# Side-chain choices for a nanobody against an Endozoicomonas cupin

The chemical problem at this site was to satisfy several kinds of surface at once. The target, a cupin domain-containing protein from Endozoicomonas, presented strands and loops in which hydrophobic side chains lay among charged groups and exposed backbone. Covering the greasy parts releases water, but burying a polar neighbour without supplying a partner carries a cost.

No experiment stands behind the structures or outcomes described here; all were computed.

Target sequence: MNDIQAEELLLTSTSWDGSLLPEYGSGQPEVEVVKIVVPPSGQVSLHTHPVINAGIILSGELVFQSEDGRKEVHLLEGEAYADVVNQWHKGFNPGHRPTVILIFHAGLKGKPLAIKQS

Starting nanobody: EVQLVESGGGLVQPGGSLRLSCAASGSSYTFIIKAWYRQAPGKGRELVAGISLGGSAYYADSVKGRFTISRDNAKNTLYLQMNSLRPEDTAVYYCAFDLLVYLPGEPSDYWGQGTLVTVSS

The predicted pose of the binder on its target:
């Protein structure tokens, strides 16, 4: 028998580094869902998000690091996370398989979803 | 090898318009951010406008309402429509395509050589 099932993957008020998520911004919402593939040895550029965003590892694994490398999270397949907001972070795929990540950005119209350090 | 080539710069009078293009070649990468920057003589490079993978556009305050960024993903081309040009818009304009994900030993962003825009009588 196939029943309707639900599994809570994430409920948090803090990001993966333990910092408190900011309040939601005001303005016209503009939501983005993006799927990103990080190949083996692939790097995630140093960047920041001015908006709340969360993701899930659909396949593979990923490491996120703070800018100075002092805080780190290792995300495994099936794990969801809330990303840091207004803080610089980077990452990499430590595994031998491509990592597939589904990311939700709770964006605001006219505001960037991600900013790379200039 | 990714190459970005800007075109459409030139001399224009105040109040005039120009349309810049940035054509990308040599890669099938998916760029997360595509943006226009400018650099006036003796000044640092500054962001003018950017567009995200999903098409969300954002602008520097100094150009809001006058400039419009757009893209054609099929042609791998980024555009900047510049209207109501002012002398302070005089600069070399650069396009930049940014990767979120890159391989070791390769750049995480790519830049064009720039195109000069001069706004003068």

Residues are numbered sequentially along each chain, not by an antibody scheme. Each step made replacements in the baseline, the best binder up to that point, within its binding loops CDR1, CDR2 and CDR3.

## Step 1: Y29S and D98L

Y29S with D98L was predicted to make the binder tighter than the starting design. Position 29, in CDR1, had no lasting contact in either form. In CDR3, D98 had formed a salt bridge with target K116, and leucine gave that up while still lying against the lysine. Binder I33 also lost touch with target A114. Leucine may have suited the hydrocarbon stem of K116, but neither replacement was tested alone. Both entered the baseline.

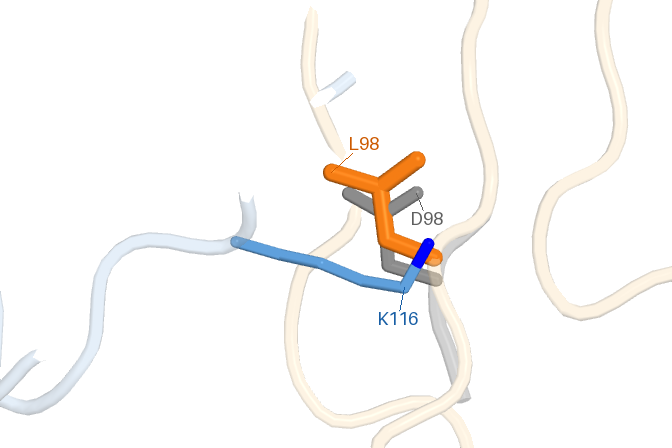
D98L beside target K116, with the old side chain gray, the new one orange and the target blue. In every panel, a dashed line is a polar contact in that particular model; a bond that most other predictions lack is treated as absent in the text.

## Step 2: V101Y

The computed verdict on V101Y was a binder about on par with the baseline. This CDR3 valine had rested on target V38, and tyrosine extended to I36 and V44. Elsewhere, nonpolar contacts appeared while hydrogen bonds from binder G54 to target E32 and binder L100 to target S45 were lost. The gains and losses may have cancelled, and valine stayed.

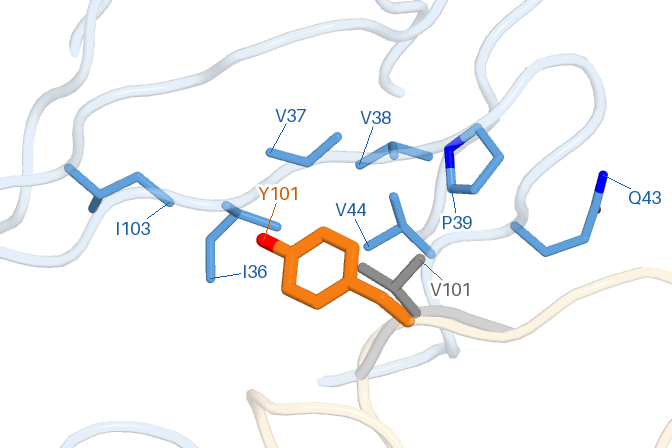
V101Y among target I36, V38 and V44.

## Step 3: I32F and L103D

With I32F and L103D, the complex was expected to form less readily than the baseline's. Phenylalanine in CDR1 settled against target A114, which isoleucine had only grazed, but aspartate in CDR3 nearly lost leucine's contact with target P39. A carboxylate is a poor partner for a proline ring, which could explain the result. Neither replacement was kept.

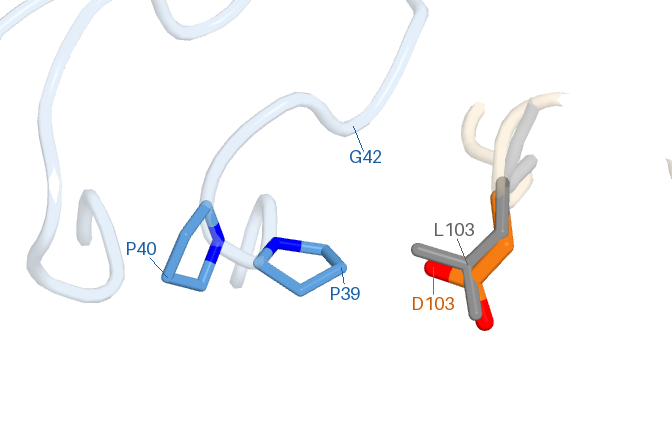
L103D near target P39, P40 and G42.

## Step 4: G54P and L99W

G54P with L99W bound worse than the baseline in the prediction and was dropped. In CDR2, the G54 backbone had hydrogen-bonded to target E32; proline, which has no amide hydrogen, merely leaned against it. In CDR3, W99 kept the backbone bond to target S45 and added one to K116. The lost E32 bond was a plausible cost, though tryptophan's bulk could also have mattered.

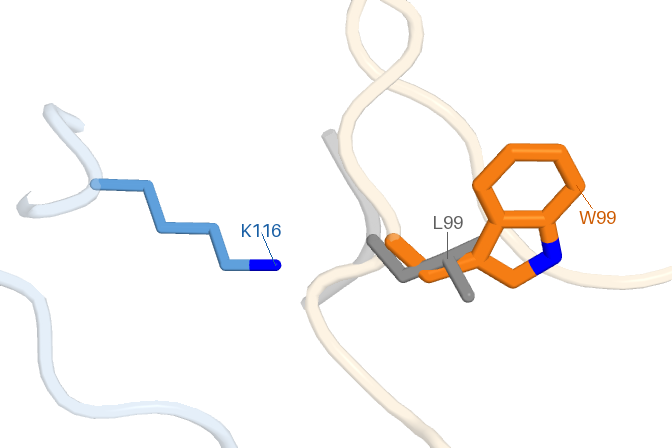
L99W beside target K116.

## Step 5: I32L

By the model's reckoning, I32L gave a stronger binder than the baseline, and it was carried forward. Isoleucine had brushed target A114, whereas leucine had no stable contact. Binder F31 now met target I36 and binder Y37 met target S118, although binder L100 lost a hydrogen bond to target S45. The benefit was probably indirect: moving the side-chain branch away from the backbone may have let CDR1 settle differently.

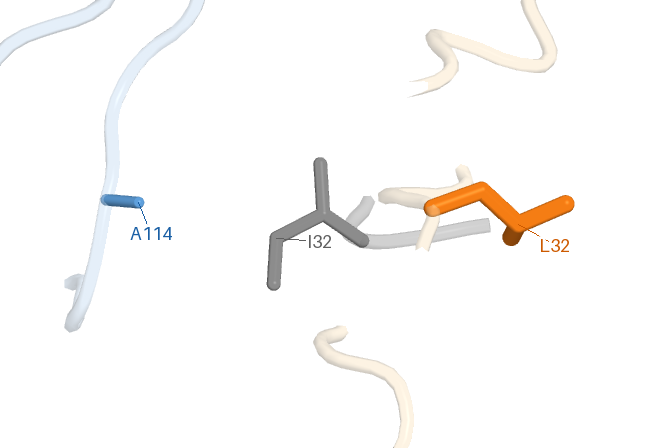
I32L near target A114.

## Step 6: Y58R

Y58R was predicted to make the binder far looser than the baseline. Arginine still lay against target P112, as the CDR2 tyrosine had, but binder S56 lost its hydrogen bond to target E30, and binder Y37 and W111 left target S118. An aromatic face fits well against proline, and a flexible, charged chain was probably a poor substitute. Tyrosine stayed.

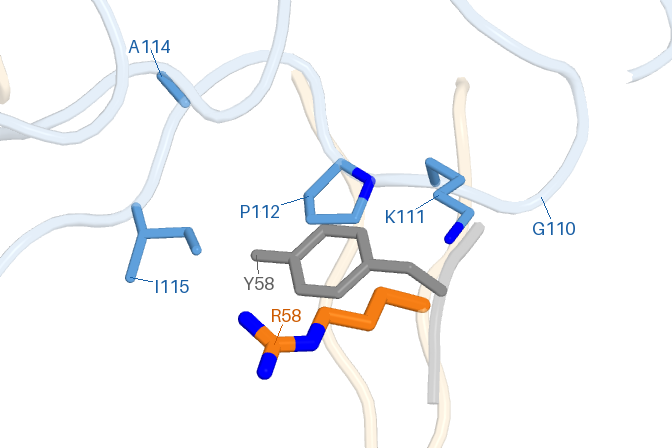
Y58R beside target K111, P112 and A114.

## Step 7: Y58L

For Y58L, the computation returned a binder far looser than the baseline. Leucine also preserved the contact with target P112, and binder Y37 and W111 again parted from target S118. Hydrophobicity alone therefore seemed insufficient, pointing to a need for tyrosine's flat ring or its hydroxyl. The baseline was unchanged.

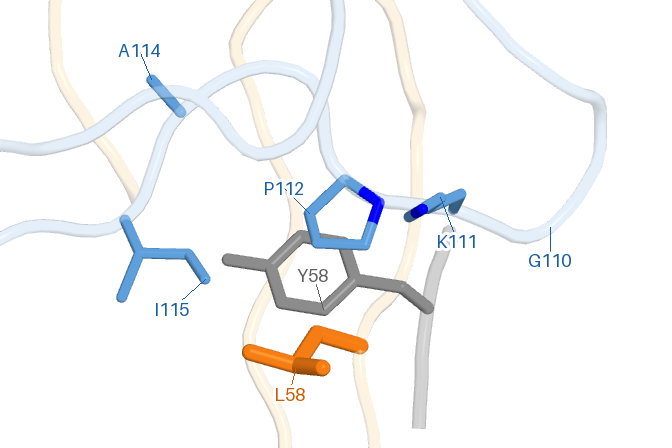
Y58L beside target K111, P112 and I115.

## Step 8: Y102S and L103Q

After Y102S and L103Q, the modelled complex formed less readily than the baseline's. Serine retained the backbone pairing with target Q43 but lost the ring's contacts with Q43 and S45, while glutamine still reached target P39. Nearby, binder P104 also left Q43. Uncovering this stretch was a likely cost, although the added polarity at 103 could have contributed. Both were discarded.

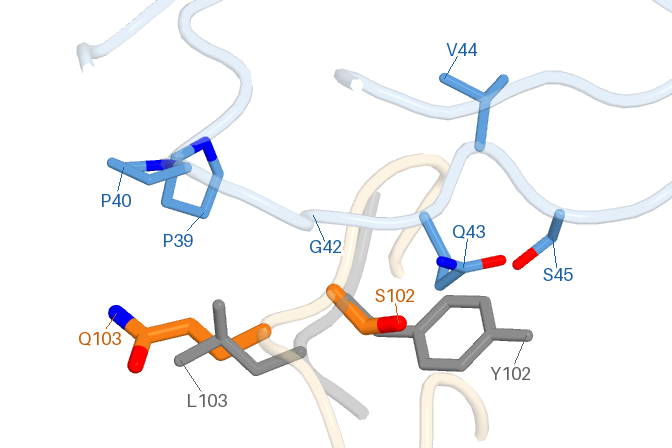
Y102S and L103Q along target P39, Q43 and S45.

## Step 9: Y58L and Y102F

Relative to the baseline, Y58L with Y102F was expected to bind far worse, and the pair was not kept. L58 still touched target P112, and F102 reproduced tyrosine's contacts with target Q43 and S45, so the contacts did not explain the drop. Y58L had been very costly alone, leaving the value of the Y102 hydroxyl unresolved.

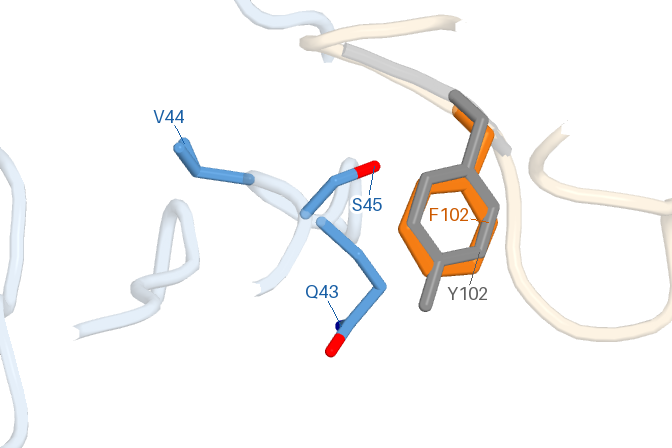
Y102F beside target Q43, V44 and S45.

## Step 10: D109L

The model judged the D109L variant a much weaker binder than the baseline. This CDR3 aspartate had formed a salt bridge with target K116; leucine lay against target I115 instead. Binder L99 lost its backbone bond to K116, and several nonpolar contacts changed partners. New hydrophobic contact apparently could not replace the charge pair, so aspartate stayed.

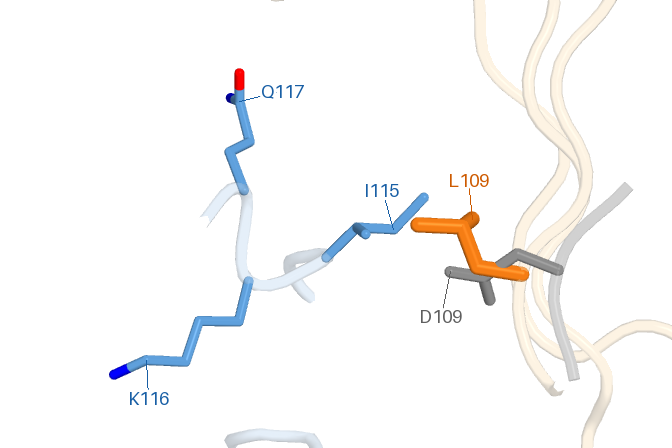
D109L near target I115, K116 and Q117.

## Step 11: S56E and L98F

S56E with L98F made the binder far looser than the baseline in the model. In CDR2, S56 had hydrogen-bonded to target E30. Glutamate reached target G110 and K111 but brought a negative charge close to E30. F98 remained against target K116 while CDR1 contacts rearranged. Repulsion was a reasonable suspect, though the larger ring could have shared the blame. Neither was retained.

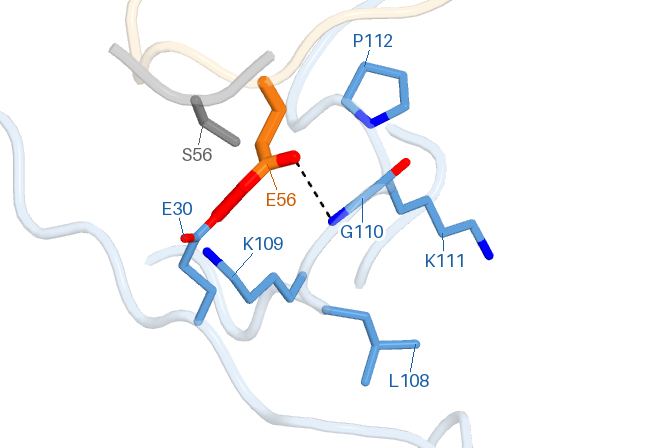
S56E among target E30, G110 and K111.

## Step 12: S56H

The prediction for S56H was a binder looser than the baseline. Histidine kept a hydrogen bond to target E30, pressed against E30 and L113, and bonded to the target backbone at L108 and K111. These richer contacts did not account for the result; fitting and desolvating a larger polar group may have cost more than they returned. Serine stayed.

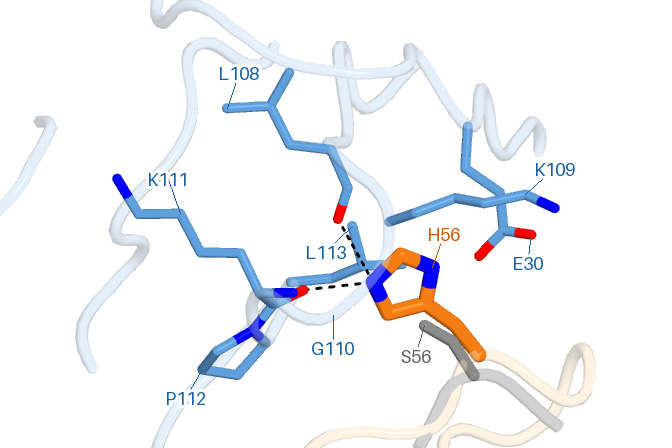
S56H among target E30, L108, K111 and L113.

## Step 13: L98A and L99P

With L98A and L99P, the complex was predicted to form much less readily than the baseline's. Alanine still touched target K116, but proline lost the backbone bond to it, keeping the one to S45. Binder L100 left target H47, and binder P104 left target Q43. Proline's constrained backbone or alanine's smaller volume may have unsettled CDR3, and the pair was dropped.

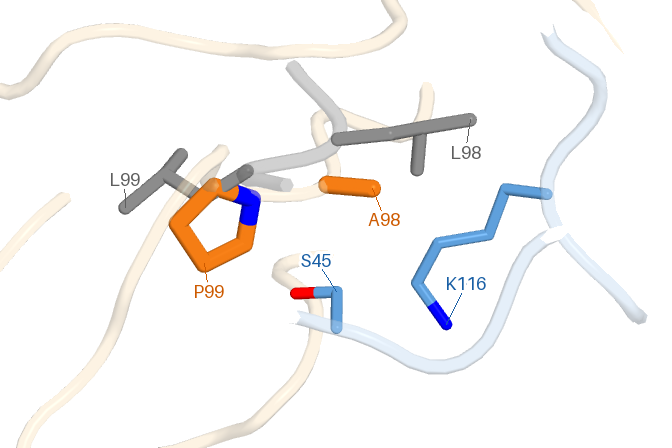
L98A and L99P near target S45 and K116.

## Step 14: Y102R and D109N

Y102R with D109N was computed to bind worse than the baseline and was set aside. Arginine kept the backbone pairing with target Q43 but exchanged the ring's contacts for hydrogen bonds to Q43 and S45. Asparagine reduced the salt bridge with target K116 to a hydrogen bond, and binder L99 lost its bond to that lysine. Either exchange could have been responsible.

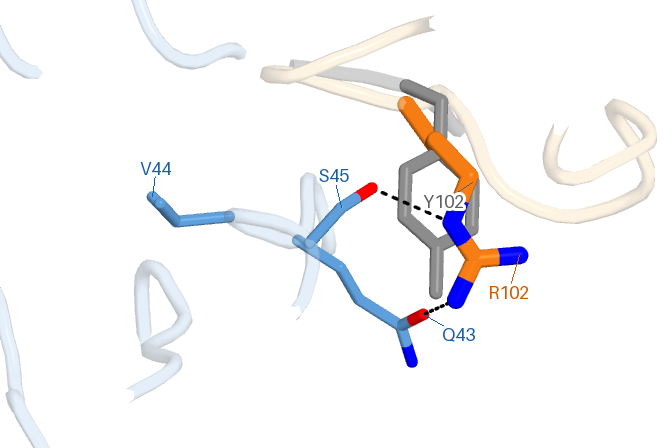
Y102R beside target Q43, V44 and S45.

## Step 15: S28T and F31W

In the model's estimate, S28T with F31W gave a stronger binder than the baseline, and both CDR1 replacements were adopted. Position 28 had no persistent contact before or after. F31 had met target I36, whereas tryptophan also reached H49 and I103. Binder S56 gained target L113, while binder Y37 and W111 left target S118. The broader ring was the likelier contributor, but it was not tested alone.

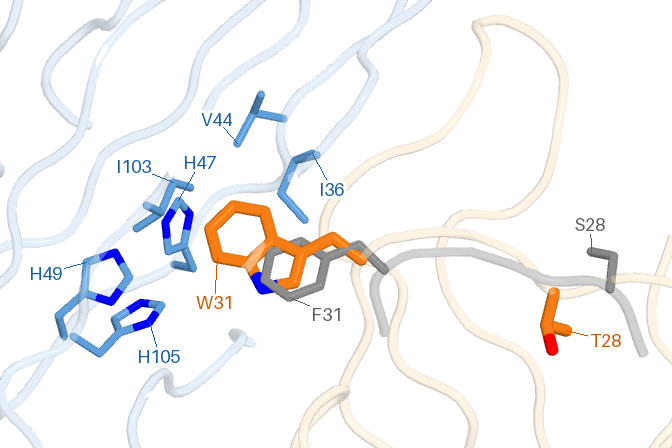
F31W and S28T with target I36, H49 and I103.

## Step 16: L99S and D109I

L99S with D109I was expected to make the binder far looser than the baseline, and neither was kept. The L99 backbone had bonded to target S45 and K116, and D109 had paired with the lysine's charge. The variant could not be placed reliably on the target, so its contacts were unknown. Isoleucine cannot form a salt bridge, which made the result consistent with step 10.

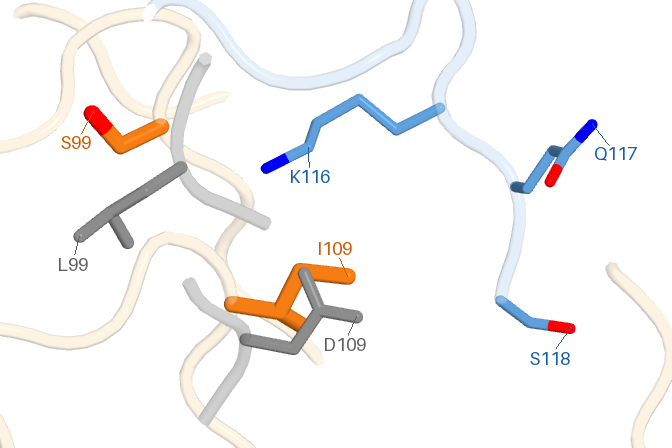
D109I and L99S with target K116, Q117 and S118.

## Step 17: S56G and S108H

S56G with S108H came out of the calculation looser than the baseline. Glycine lost serine's hydrogen bond to target E30 and its contact with L113. In CDR3, histidine preserved the hydrogen bonding of S108 to target K116. The visible losses pointed to position 56, without clearing the histidine. Both serines stayed.

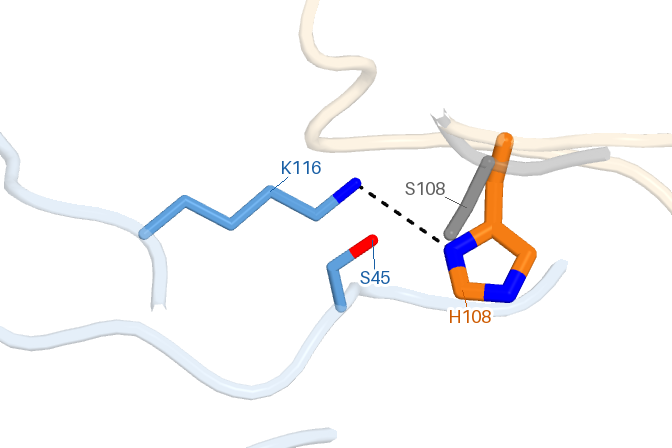
S108H near target S45 and K116.

## Step 18: I33F and P104I

Given I33F and P104I, the modelled complex formed far less readily than the baseline's. F33 in CDR1 stayed on target A114. In CDR3, I104 remained against target Q43 and traded proline's contact with S41 for a backbone hydrogen bond. Binder W31, S52 and S56 lost their respective links to target H49, E32 and L113, suggesting that the binder had shifted. The pair was discarded.

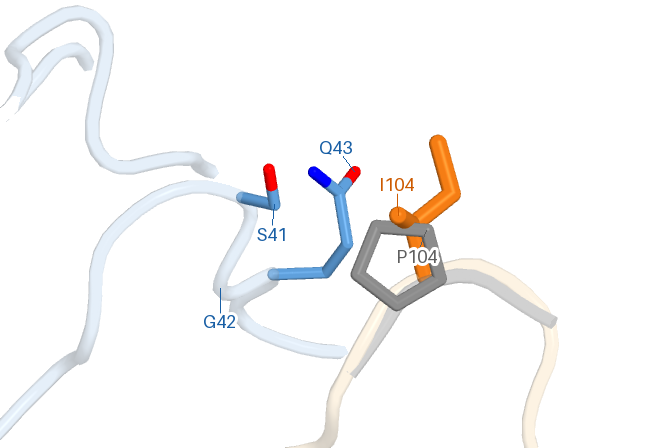
P104I beside target S41, G42 and Q43.

## Step 19: L98D and V101F

Against the baseline, L98D with V101F was predicted to bind far worse and was not adopted. Aspartate lay against target K116, which leucine by now only skimmed, but did not regain its salt bridge. F101 spread from target V38 to I36 and V44, while binder W31 lost target H49 and I103, and binder S52 lost target E32. The rings at 31 and 101 may have competed around I36, or the restored charge may have been costly.

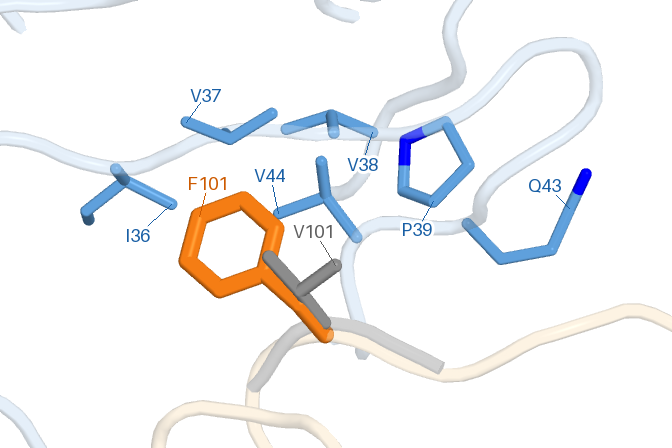
V101F among target I36, V38 and V44.

## The resulting design

The best design was the baseline from step 15, carrying S28T, Y29S, F31W, I32L and D98L. It was predicted to bind far better than the start, with a confidently modelled interface.

Final nanobody: EVQLVESGGGLVQPGGSLRLSCAASGSTSTWLIKAWYRQAPGKGRELVAGISLGGSAYYADSVKGRFTISRDNAKNTLYLQMNSLRPEDTAVYYCAFLLLVYLPGEPSDYWGQGTLVTVSS

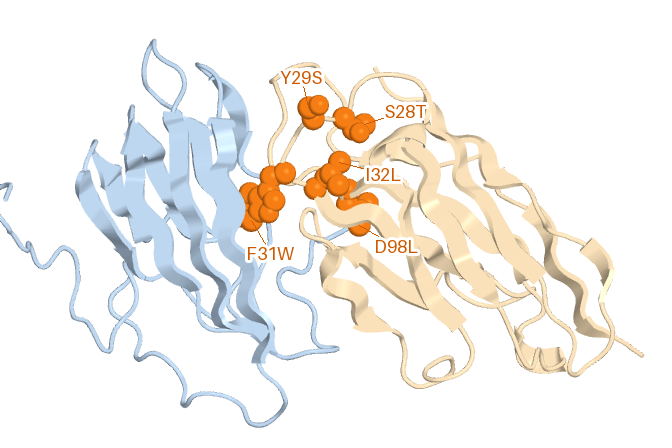
The final complex, with the target pale blue, the binder pale orange and side chains that differ from the start as orange spheres.

## What this target wants from a binder

The predictions favored a CDR3 that paired its backbone with the target's, L100 with target S45 and Y102 with target Q43. Around that pairing, the best design kept a ring at 102 and nonpolar V101, L103 and P104 against target V38, P39 and S41. Target K116 was held by a salt bridge from D109 and hydrogen bonds from L99 and S108. Leucine appeared preferable at 98, though only paired replacements supported this.

In CDR2, the predictions favored tyrosine at 58 against target P112 and a small hydrogen-bonding serine at 56 beside target E30, with S52 and G54 bonding to target E32. In CDR1, they favored leucine at 32 and probably a broad aromatic at 31, spanning target I36, H49 and I103.

The clearest predicted liabilities were arginine or leucine at 58, loss of the charge at 109 and, less severely, histidine at 56. Paired replacements also cautioned against acids facing target E30 or P39, and against proline where the backbone made hydrogen bonds. Extra contact alone was a poor guide: the predictions favored additions that left the main backbone pairing and polar anchors in place.